The target was a bacterial HIT domain-containing protein.

Target sequence (residues cited without a prefix): MNSDFYCDSILSGRVPFVTIAESSGVLAFEHTQPTWEIHIVVIPKQHVRQLIEVQDAALFGEIFTLMSGIIMDRGFAETNYKIITNGGSYQSTQHLHFHLVSGKPLDPGNPAQSGEMMV

Starting antibody Fv (heavy chain H:, light chain L:, each numbered sequentially): VH: EVQLVQSGAEVKKPGASVKVSCKASGYTPTTFYLYWVRQAPGQGLEWIGEILLGLGTTNFNEKFKSRATLTVDTSTSTAYLELSSLRSEDTAVYYCARGFFSGYWGQGTLVTVSS VL: DIQMTQSPSSLSASVGDRVTITCKASQNVVSWLAWFQQKPGKAPKGLIYSASYLLSGVPSRFSGSGSGTDFTLTISSLQPEDFATYYCQQDRSKPWTFGQGTKVEIK

Modelled complex:
């Protein structure tokens, strides 16, 4: 198994999820196991393993335009948000993904819930 | 300050089409959704659809998808909703909005469909 | 589609009263629930997003609570400018859907 939950389960349709926004090359969906009150995952639809392996810079434009639209659409610009992408040993799923989070961690005493493991 | 100004009221017969414009003035970033929502007289609000200005992607309430078209002319900062095959139940005030929560809504356009 | 049902459909209250409006979703919307205010002849204005987050410039007498299917908007001390119709809206799943509205009349 190539350790790509997003290709194998989300993009294939095998796991139910809630779509937040979508463009031709990018999908944003509600995290299936959220660690923040608002936890959105944003992925390229093509299999790109890591940030540093992106060959077409237009993909970054598409990802960040979609995230900016969500931020404005959902009111996060009025309160708070973080955009997080993990690389190297911090990245467990070998498909490039961004976490767009808002509100509070769901379990602030748990390092995974407070975002300490995302640093 | 951003201001959204919509075209004037329209009176249409069943089966016709209407095209409502929504002109932005002031700064309009390319990363916003522009929404269309309608409100029938004395009724609640109904989401029609959206367009993400930077990417041109659209999403529609399935109820309207076969009859609605959303476009934007970036050179004039004007968005358009076209609704075809009008019925009497399409009588409503039609709003454009940029960010529901930021307060950038158009003044509304009354479309009356009567036989 | 997720149906949103508000209660009551209308109410009358005095300045200074605590007002409570409820909203029920036909399906779990987690906390993807917003509240809007609309005054006669005006476009709607956002008050609260994600069930409980007050938007900038909205007076602190407004608050929201709830999750899942049951949500509440509270006005702790009603003011004359709060005469309006209030709508809830779910933004978990498109199409986004609104409650039928609650008209608040001030005497």
């Amino acid at each position: 198994m190539n350790s790509d939950f997003y290709c194998d389960s989300i993009l294939s349709g095998r796991v139910p999820f809630v779509t937040i926004a979508e463009s031709s090359g990018v999908l944003a969906f509600e995290h299936t196991q959220p660690t923040w009150e608002i936890h959105i995952v944003v992925i390229p639809k093509q299999h790109v393993r890591q940030l540093i392996e992106v060959q077409d810079a237009a993909l970054f434009g598409e990802i960040f335009t979609l995230m900016s639209g969500i931020i404005m659409d959902r009111g996060f610009a009025e309160t708070n948000y973080k955009i997080i992408t993990n690389g190297g040993s911090y990245q467990s799923t070998q498909h490039l993904h961004f976490h767009l989070v808002s509100g509070k961690p769901l379990d602030p005493g748990n390092p995974a819930q407070s975002g300490e493991m995302m640093v | 300050e951003v201001q959204l100004v919509q075209s004037g009221a329209e009176v249409k017969k069943p089966g016709a089409s209407v095209k409502v414009s929504c002109k932005a003035s002031g700064y309009t970033p390319t990363t916003f959704y522009l929404y269309w929502v309608r409100q029938a007289p004395g009724q609640g609000l109904e989401w029609i659809g959206e367009i993400l200005l930077g990417l041109g992607t659209t999403n529609f309430n399935e109820k309207f998808k076969s009859r609605a078209t959303l476009t934007v002319d970036t050179s004039t900062s004007t968005a358009y909703l076209e609704l075809s095959s009008l019925r009497s139940e399409d009588t409503a005030v039609y709003y454009c909005a940029r960010g529901f929560f930021s307060g950038y809504w158009g003044q509304g356009t009354l479309v009356t469909v009567s036989s | 589609d997720i149906q949103m049902t508000q209660s009551p459909s209308s109410l009358s209250a005095s300045v200074g009263d605590r007002v409570t409006i409820t909203c029920k979703a036909s399906q779990n919307v987690v906390s993807w629930l917003a509240w809007f205010q609309q005054k006669p002849g005006k476009a709607p204005k956002g008050l609260i997003y994600s069930a409980s987050y007050l938007l900038s410039g909205v007076p602190s007498r407004f608050s929201g609570s709830g999750s899942g299917t049951d949500f509440t908007l509270t006005i702790s001390s009603l003011q004359p400018e709060d005469f309006a119709t209030y709508y809830c809206q779910q933004d978990r799943s498109k199409p986004w859907t609104f409650g039928q509205g609650t008209k608040v009349e001030i005497k």

All structures and binding effects described here were model predictions, and experiments might show otherwise.

## Step 1: Both CDR1 loops

The swaps H:T31I and L:V30R were predicted to improve binding and became the reference, the design on which further swaps were made. H:T31 had touched S68 and hydrogen-bonded to G69 through the backbone, whereas isoleucine lay against T65 and S68. L:V30 had grazed E30, with which arginine formed a salt bridge. Added nonpolar surface, charge pairing or both could have helped.

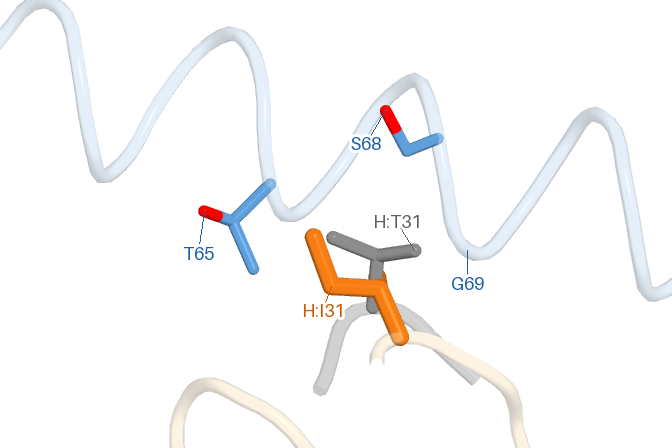
H:T31I beside T65, S68 and G69, with the old side chain gray, the new orange and target residues blue. These views use one predicted model apiece and draw its polar contacts as dashes; a bond that most other predictions lack is treated as absent in the text.

## Step 2: CDR-H2 and CDR-H3

Together, H:L52M, H:L55A and H:R98P were predicted to impair binding severely and were discarded. The leucines had covered E62, T65 and L66, while H:R98 skimmed M72. No reliable pose emerged, leaving lost helix packing or loop distortion by proline as conjectures.

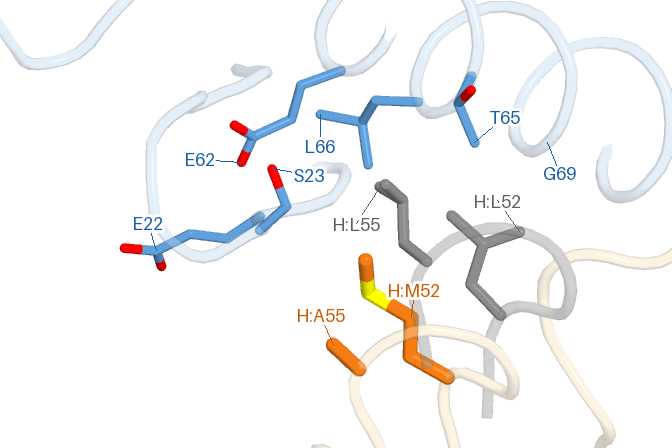
H:L52M and H:L55A near E62, T65 and L66.

## Step 3: Heavy-chain aromatics

Predicted binding was greatly impaired by H:Y33L with H:F101L, so the reference stood. H:Y33 in CDR-H1 had rested on G69 and D73, and H:F101 in CDR-H3 on D73 and R74. Leucine may have substituted poorly for a flat ring, but the variant could not be placed confidently.

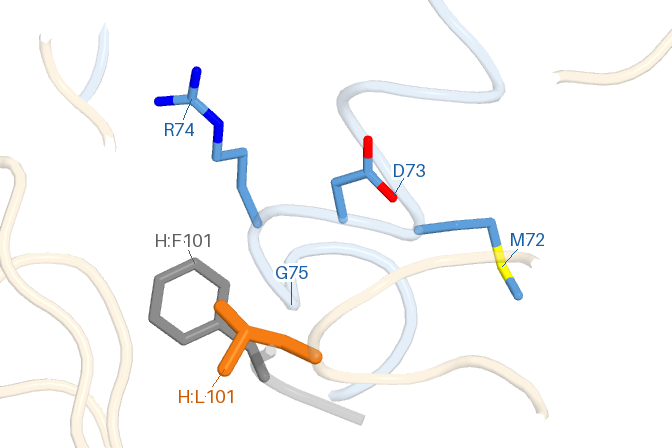
H:F101L beside M72, D73, R74 and G75.

## Step 4: CDR-H2 and CDR-L1

H:L55H and L:R30L were predicted to impair binding sharply and were dropped. They replaced the leucine against E62 and T65 with a polar ring and removed the charge paired with E30. Either could have mattered; the resulting pose was uncertain.

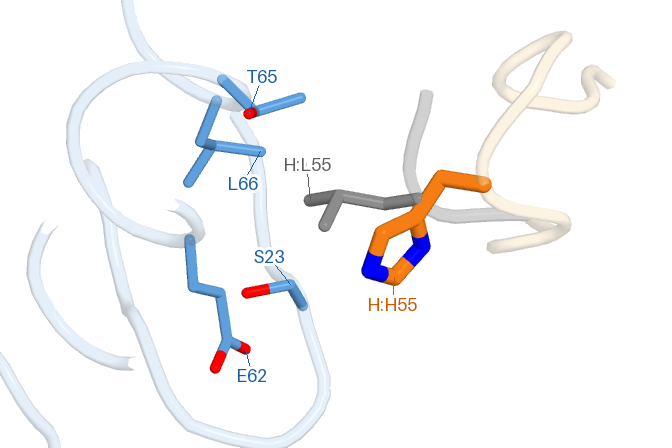
H:L55H, laid onto the earlier design's pose, near E62, T65 and L66.

## Step 5: Valine in CDR-H3

H:F100V left predicted binding essentially unchanged and was not retained. Both side chains only brushed D73, suggesting that the ring contributed little at this stage. Elsewhere, H:F101 gained contact with G75 and L:D91 lost a salt bridge to R74.

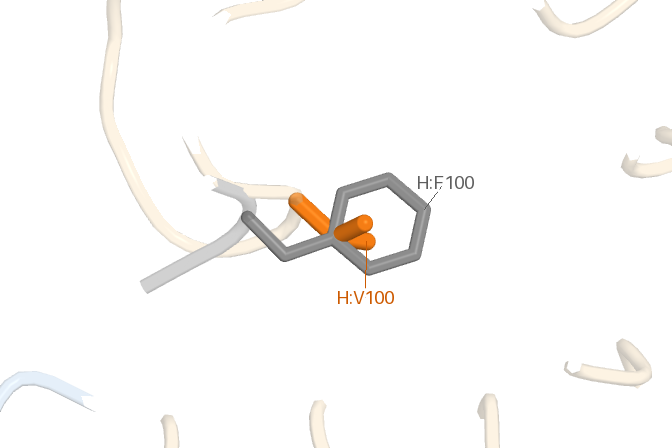
H:F100V, with no target residue close enough to be drawn.

## Step 6: Arginine in CDR-H2

On its own, H:L55R was predicted to impair binding severely and was rejected. Although arginine might have paired with E62, no dependable pose resulted. Leucine's compact fit against E62 and T65 perhaps mattered more than complementary charge.

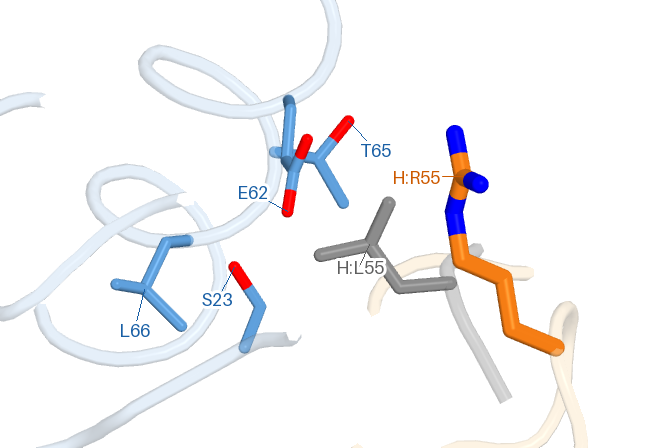
H:L55R near S23, E62, T65 and L66.

## Step 7: Arginine in CDR-H3

H:G99R improved predicted binding and entered the reference. Glycine had scarcely reached D73, whereas arginine formed a salt bridge with it and hydrogen-bonded to its backbone, apparently outweighing repulsion from nearby R74. Contacts also appeared between H:R98 and M72, L:S56 and E78, and L:D91 and R74.

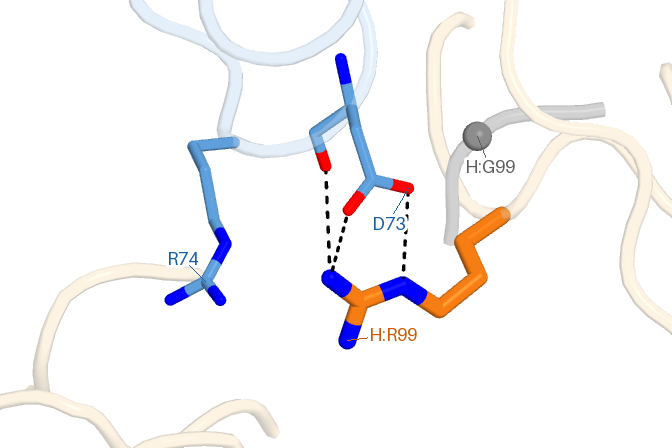
H:G99R beside D73 and R74.

## Step 8: CDR-H1 and CDR-H3

Combining H:Y33G with H:F101L was predicted to impair binding greatly, and neither was kept. Tyrosine's packing on G69 and D73 dwindled to a faint D73 contact, while leucine only grazed E78 where phenylalanine had by now covered M72, A77 and E78. H:Y35 also lost D73 and H:L52 lost L66, suggesting that the disruption spread to neighbours.

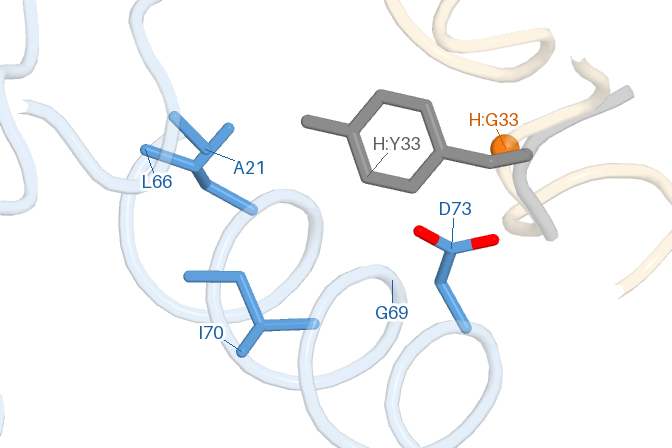
H:Y33G near A21, G69 and D73.

## Step 9: Aromatic swaps in both chains

H:Y33F, H:L52F and L:S93Y were predicted to improve binding, giving a new reference. H:F33 kept G69 and D73 and added A21, while H:F52 extended from L66 to T65 and G69. In CDR-L3, tyrosine settled against V18, which serine had hardly reached, and neighbouring L:K94 gained a hydrogen bond to the I20 backbone. Broader nonpolar coverage plausibly helped, since a helical glycine such as G69 leaves room for rings, but no swap was tested alone.

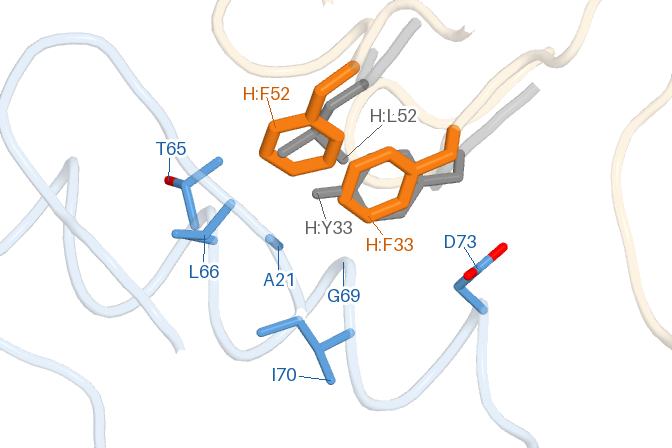
H:Y33F and H:L52F near A21, T65, L66, G69 and D73.

## Step 10: Leucines and a glutamine

Predicted binding was impaired by H:F52L, H:T57L and L:R30Q, which were set aside. In CDR-H2, H:L52 gave up G69, although H:L57 added E22 to threonine's S23 contact. Glutamine lost the hydrogen bond that L:R30 now made to the E37 backbone. The losses, perhaps with repulsion between H:E50 and D73, seemed to outweigh the gains.

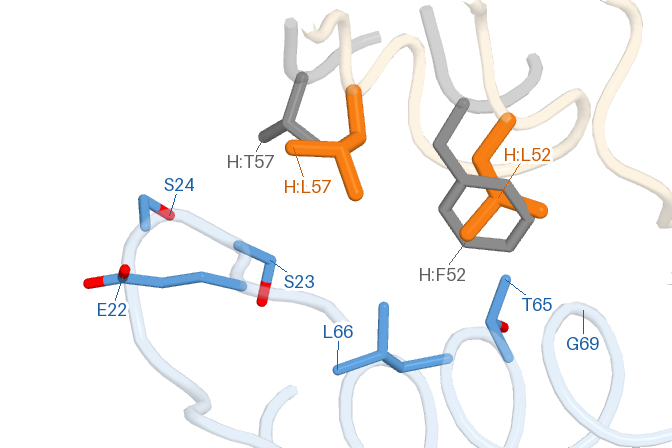
H:F52L and H:T57L near E22, S23, T65, L66 and G69.

## Step 11: Glutamate in CDR-L1

The single swap L:W32E was predicted to impair binding, so tryptophan stayed. Its ring had lain against I38, R74 and F76 and hydrogen-bonded to E30. Glutamate paired with R74 but brought negative charge near E30, and L:D91 lost its bonds to R74. The new salt bridge was apparently poor compensation.

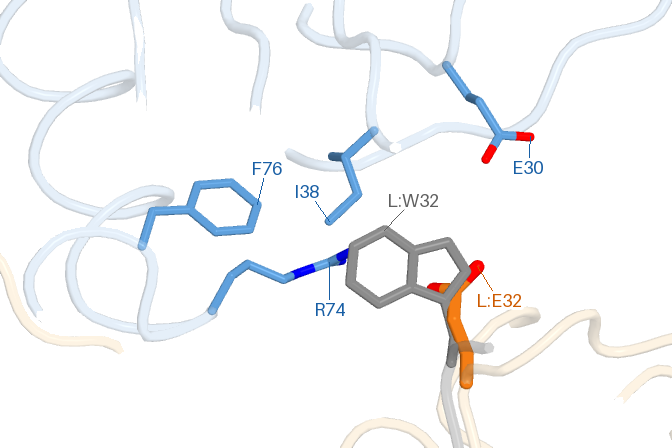
L:W32E among E30, I38, R74 and F76.

## Step 12: CDR-H1 and the light framework

H:F33A with L:Y49N made little difference to predicted binding, and the reference was unchanged. Alanine kept D73 but lost A21 and G69, and H:Y35 disengaged from D73. Asparagine hydrogen-bonded to the R74 backbone where L:Y49 had lacked a stable contact, possibly offsetting those losses.

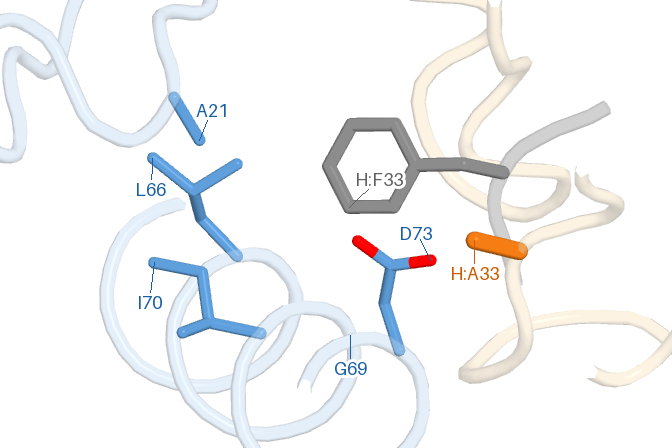
H:F33A near A21, G69 and D73.

## Step 13: CDR-H1 and CDR-L3

H:I31S and L:R92I impaired predicted binding and were not adopted. Serine merely skimmed the helix where isoleucine had packed against S68 and M72. L:I92 preserved arginine's V18 contact but not its salt bridge to E30. Either loss could explain the decline.

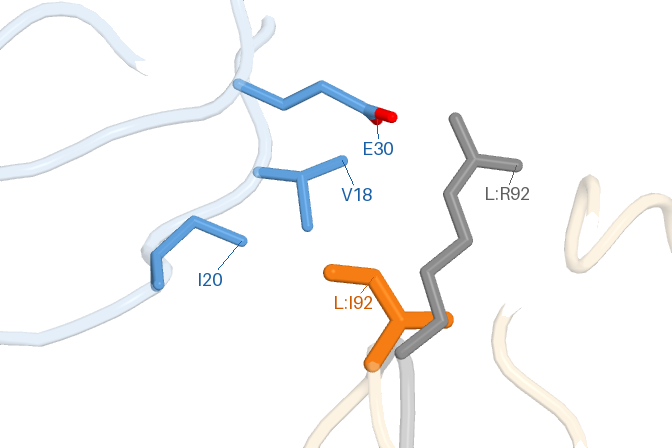
L:R92I beside V18, I20 and E30.

## Step 14: Smaller loop residues

The combination of H:L55A, H:F100N and L:R30L was predicted to impair binding and was dropped. Alanine no longer reached E62 and T65, and asparagine met M72 and D73 where H:F100 had covered R74 and G75. Leucine lost the E37 backbone bond, and L:W32 its bond to E30. The cost could not be assigned to one swap.

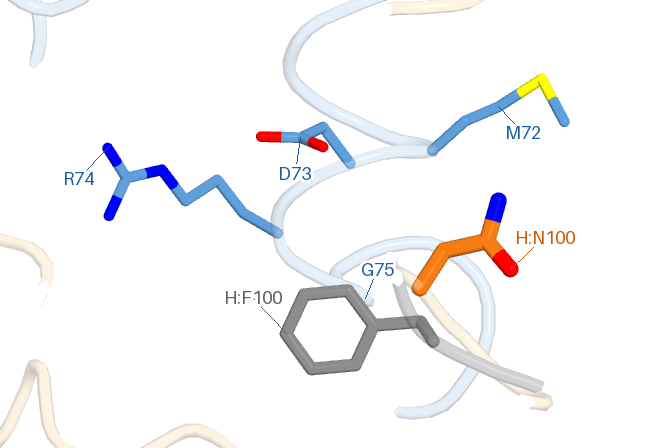
H:F100N near M72, D73, R74 and G75.

## Step 15: Lysines and a phenylalanine

Predicted binding held roughly steady with H:Y35K, L:R30K and L:Y93F, which were not carried forward. In CDR-H1, H:K35 replaced tyrosine's hydrogen bond and packing at D73 with a salt bridge. L:K30 traded the E37 backbone bond for pairing with E30, and L:F93 stayed on V18. These exchanges appeared to balance.

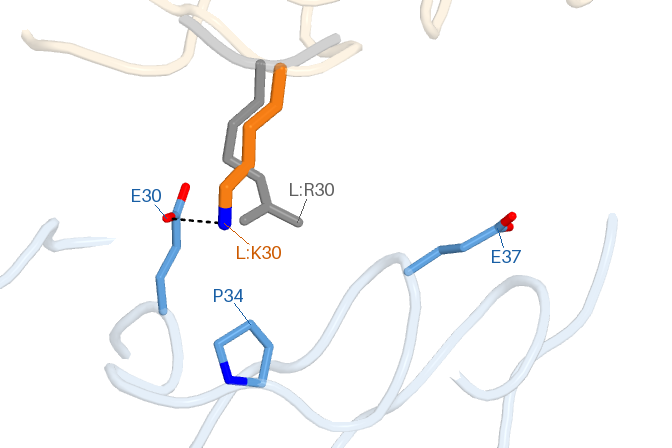
L:R30K near E30, P34 and E37.

## Step 16: Aliphatic heavy-chain swaps

H:Y35L, H:F52V and H:F101L were predicted to impair binding severely and were rejected. H:L35 lacked the hydroxyl that had bonded to D73, valine largely withdrew from the helix, and H:L101 met R74 instead of M72 and E78. Every variant containing H:F101L fared much worse, which cast suspicion on that swap, although it was never isolated.

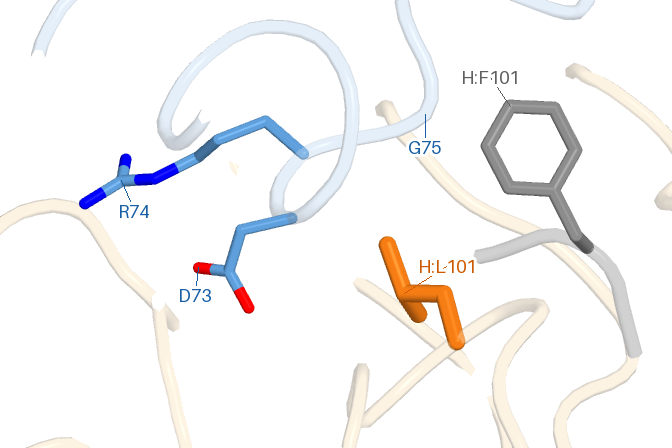
H:F101L near D73, R74 and G75, with the old binder laid onto the new pose.

## Step 17: Aromatic swaps in CDR-H3

Pairing H:R99W with H:F101Y impaired predicted binding, and the reference was retained. Tryptophan rested on M72 but forfeited the D73 salt bridge, while tyrosine contacted R74 in place of M72 and E78. Lost charge pairing was a plausible cause, though the shifted ring may have contributed.

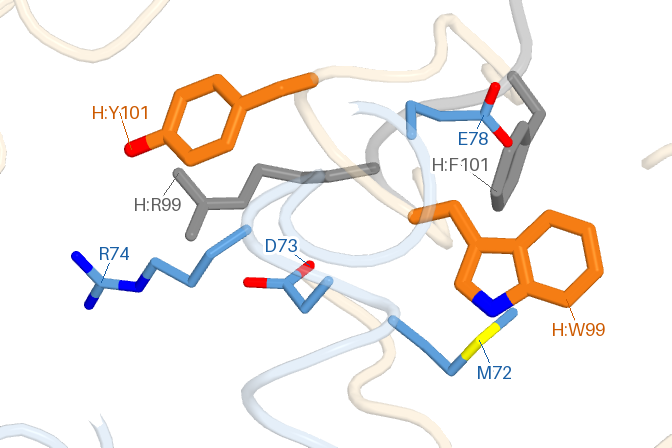
H:R99W and H:F101Y near M72, D73, R74 and E78.

## The resulting design

The best design was that of step 9, carrying H:T31I, H:Y33F, H:L52F, H:G99R, L:V30R and L:S93Y. Together these swaps were predicted to improve binding greatly over the start, and the interface was modelled with confidence.

Final sequence: VH: EVQLVQSGAEVKKPGASVKVSCKASGYTPTIFFLYWVRQAPGQGLEWIGEIFLGLGTTNFNEKFKSRATLTVDTSTSTAYLELSSLRSEDTAVYYCARRFFSGYWGQGTLVTVSS VL: DIQMTQSPSSLSASVGDRVTITCKASQNVRSWLAWFQQKPGKAPKGLIYSASYLLSGVPSRFSGSGSGTDFTLTISSLQPEDFATYYCQQDRYKPWTFGQGTKVEIK

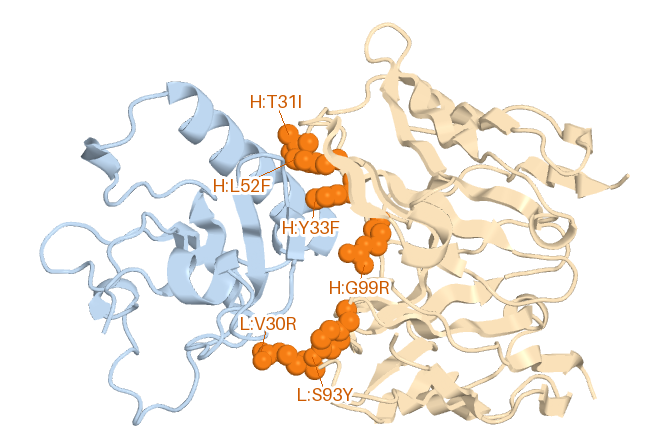
The final complex, with the target pale blue, the binder pale orange and side chains differing from the start as orange spheres.

The predictions favored nonpolar coverage of the target's helical surface from E62 to M72, supplied by H:I31, H:F52, H:L55 and H:F101. H:F33 joined this patch, although alanine was tolerated there alongside L:Y49N. On the light chain, they favored tryptophan at L:32 against I38, R74 and F76, and accepted tyrosine or phenylalanine at L:93 over V18.

Around the acidic residues, the preferred designs offered positive charges or hydrogen-bond donors: arginine at H:99 and tyrosine or lysine at H:35 for D73, arginine at L:92 for E30, and arginine or lysine at L:30 near E30 and E37. The clearest choices to avoid, each tested alone, were arginine at H:55 and glutamate at L:32. Combined swaps argued more tentatively against leucine at H:101, smaller side chains at H:52 and H:55, and removing the positive charge at H:99, L:30 or L:92.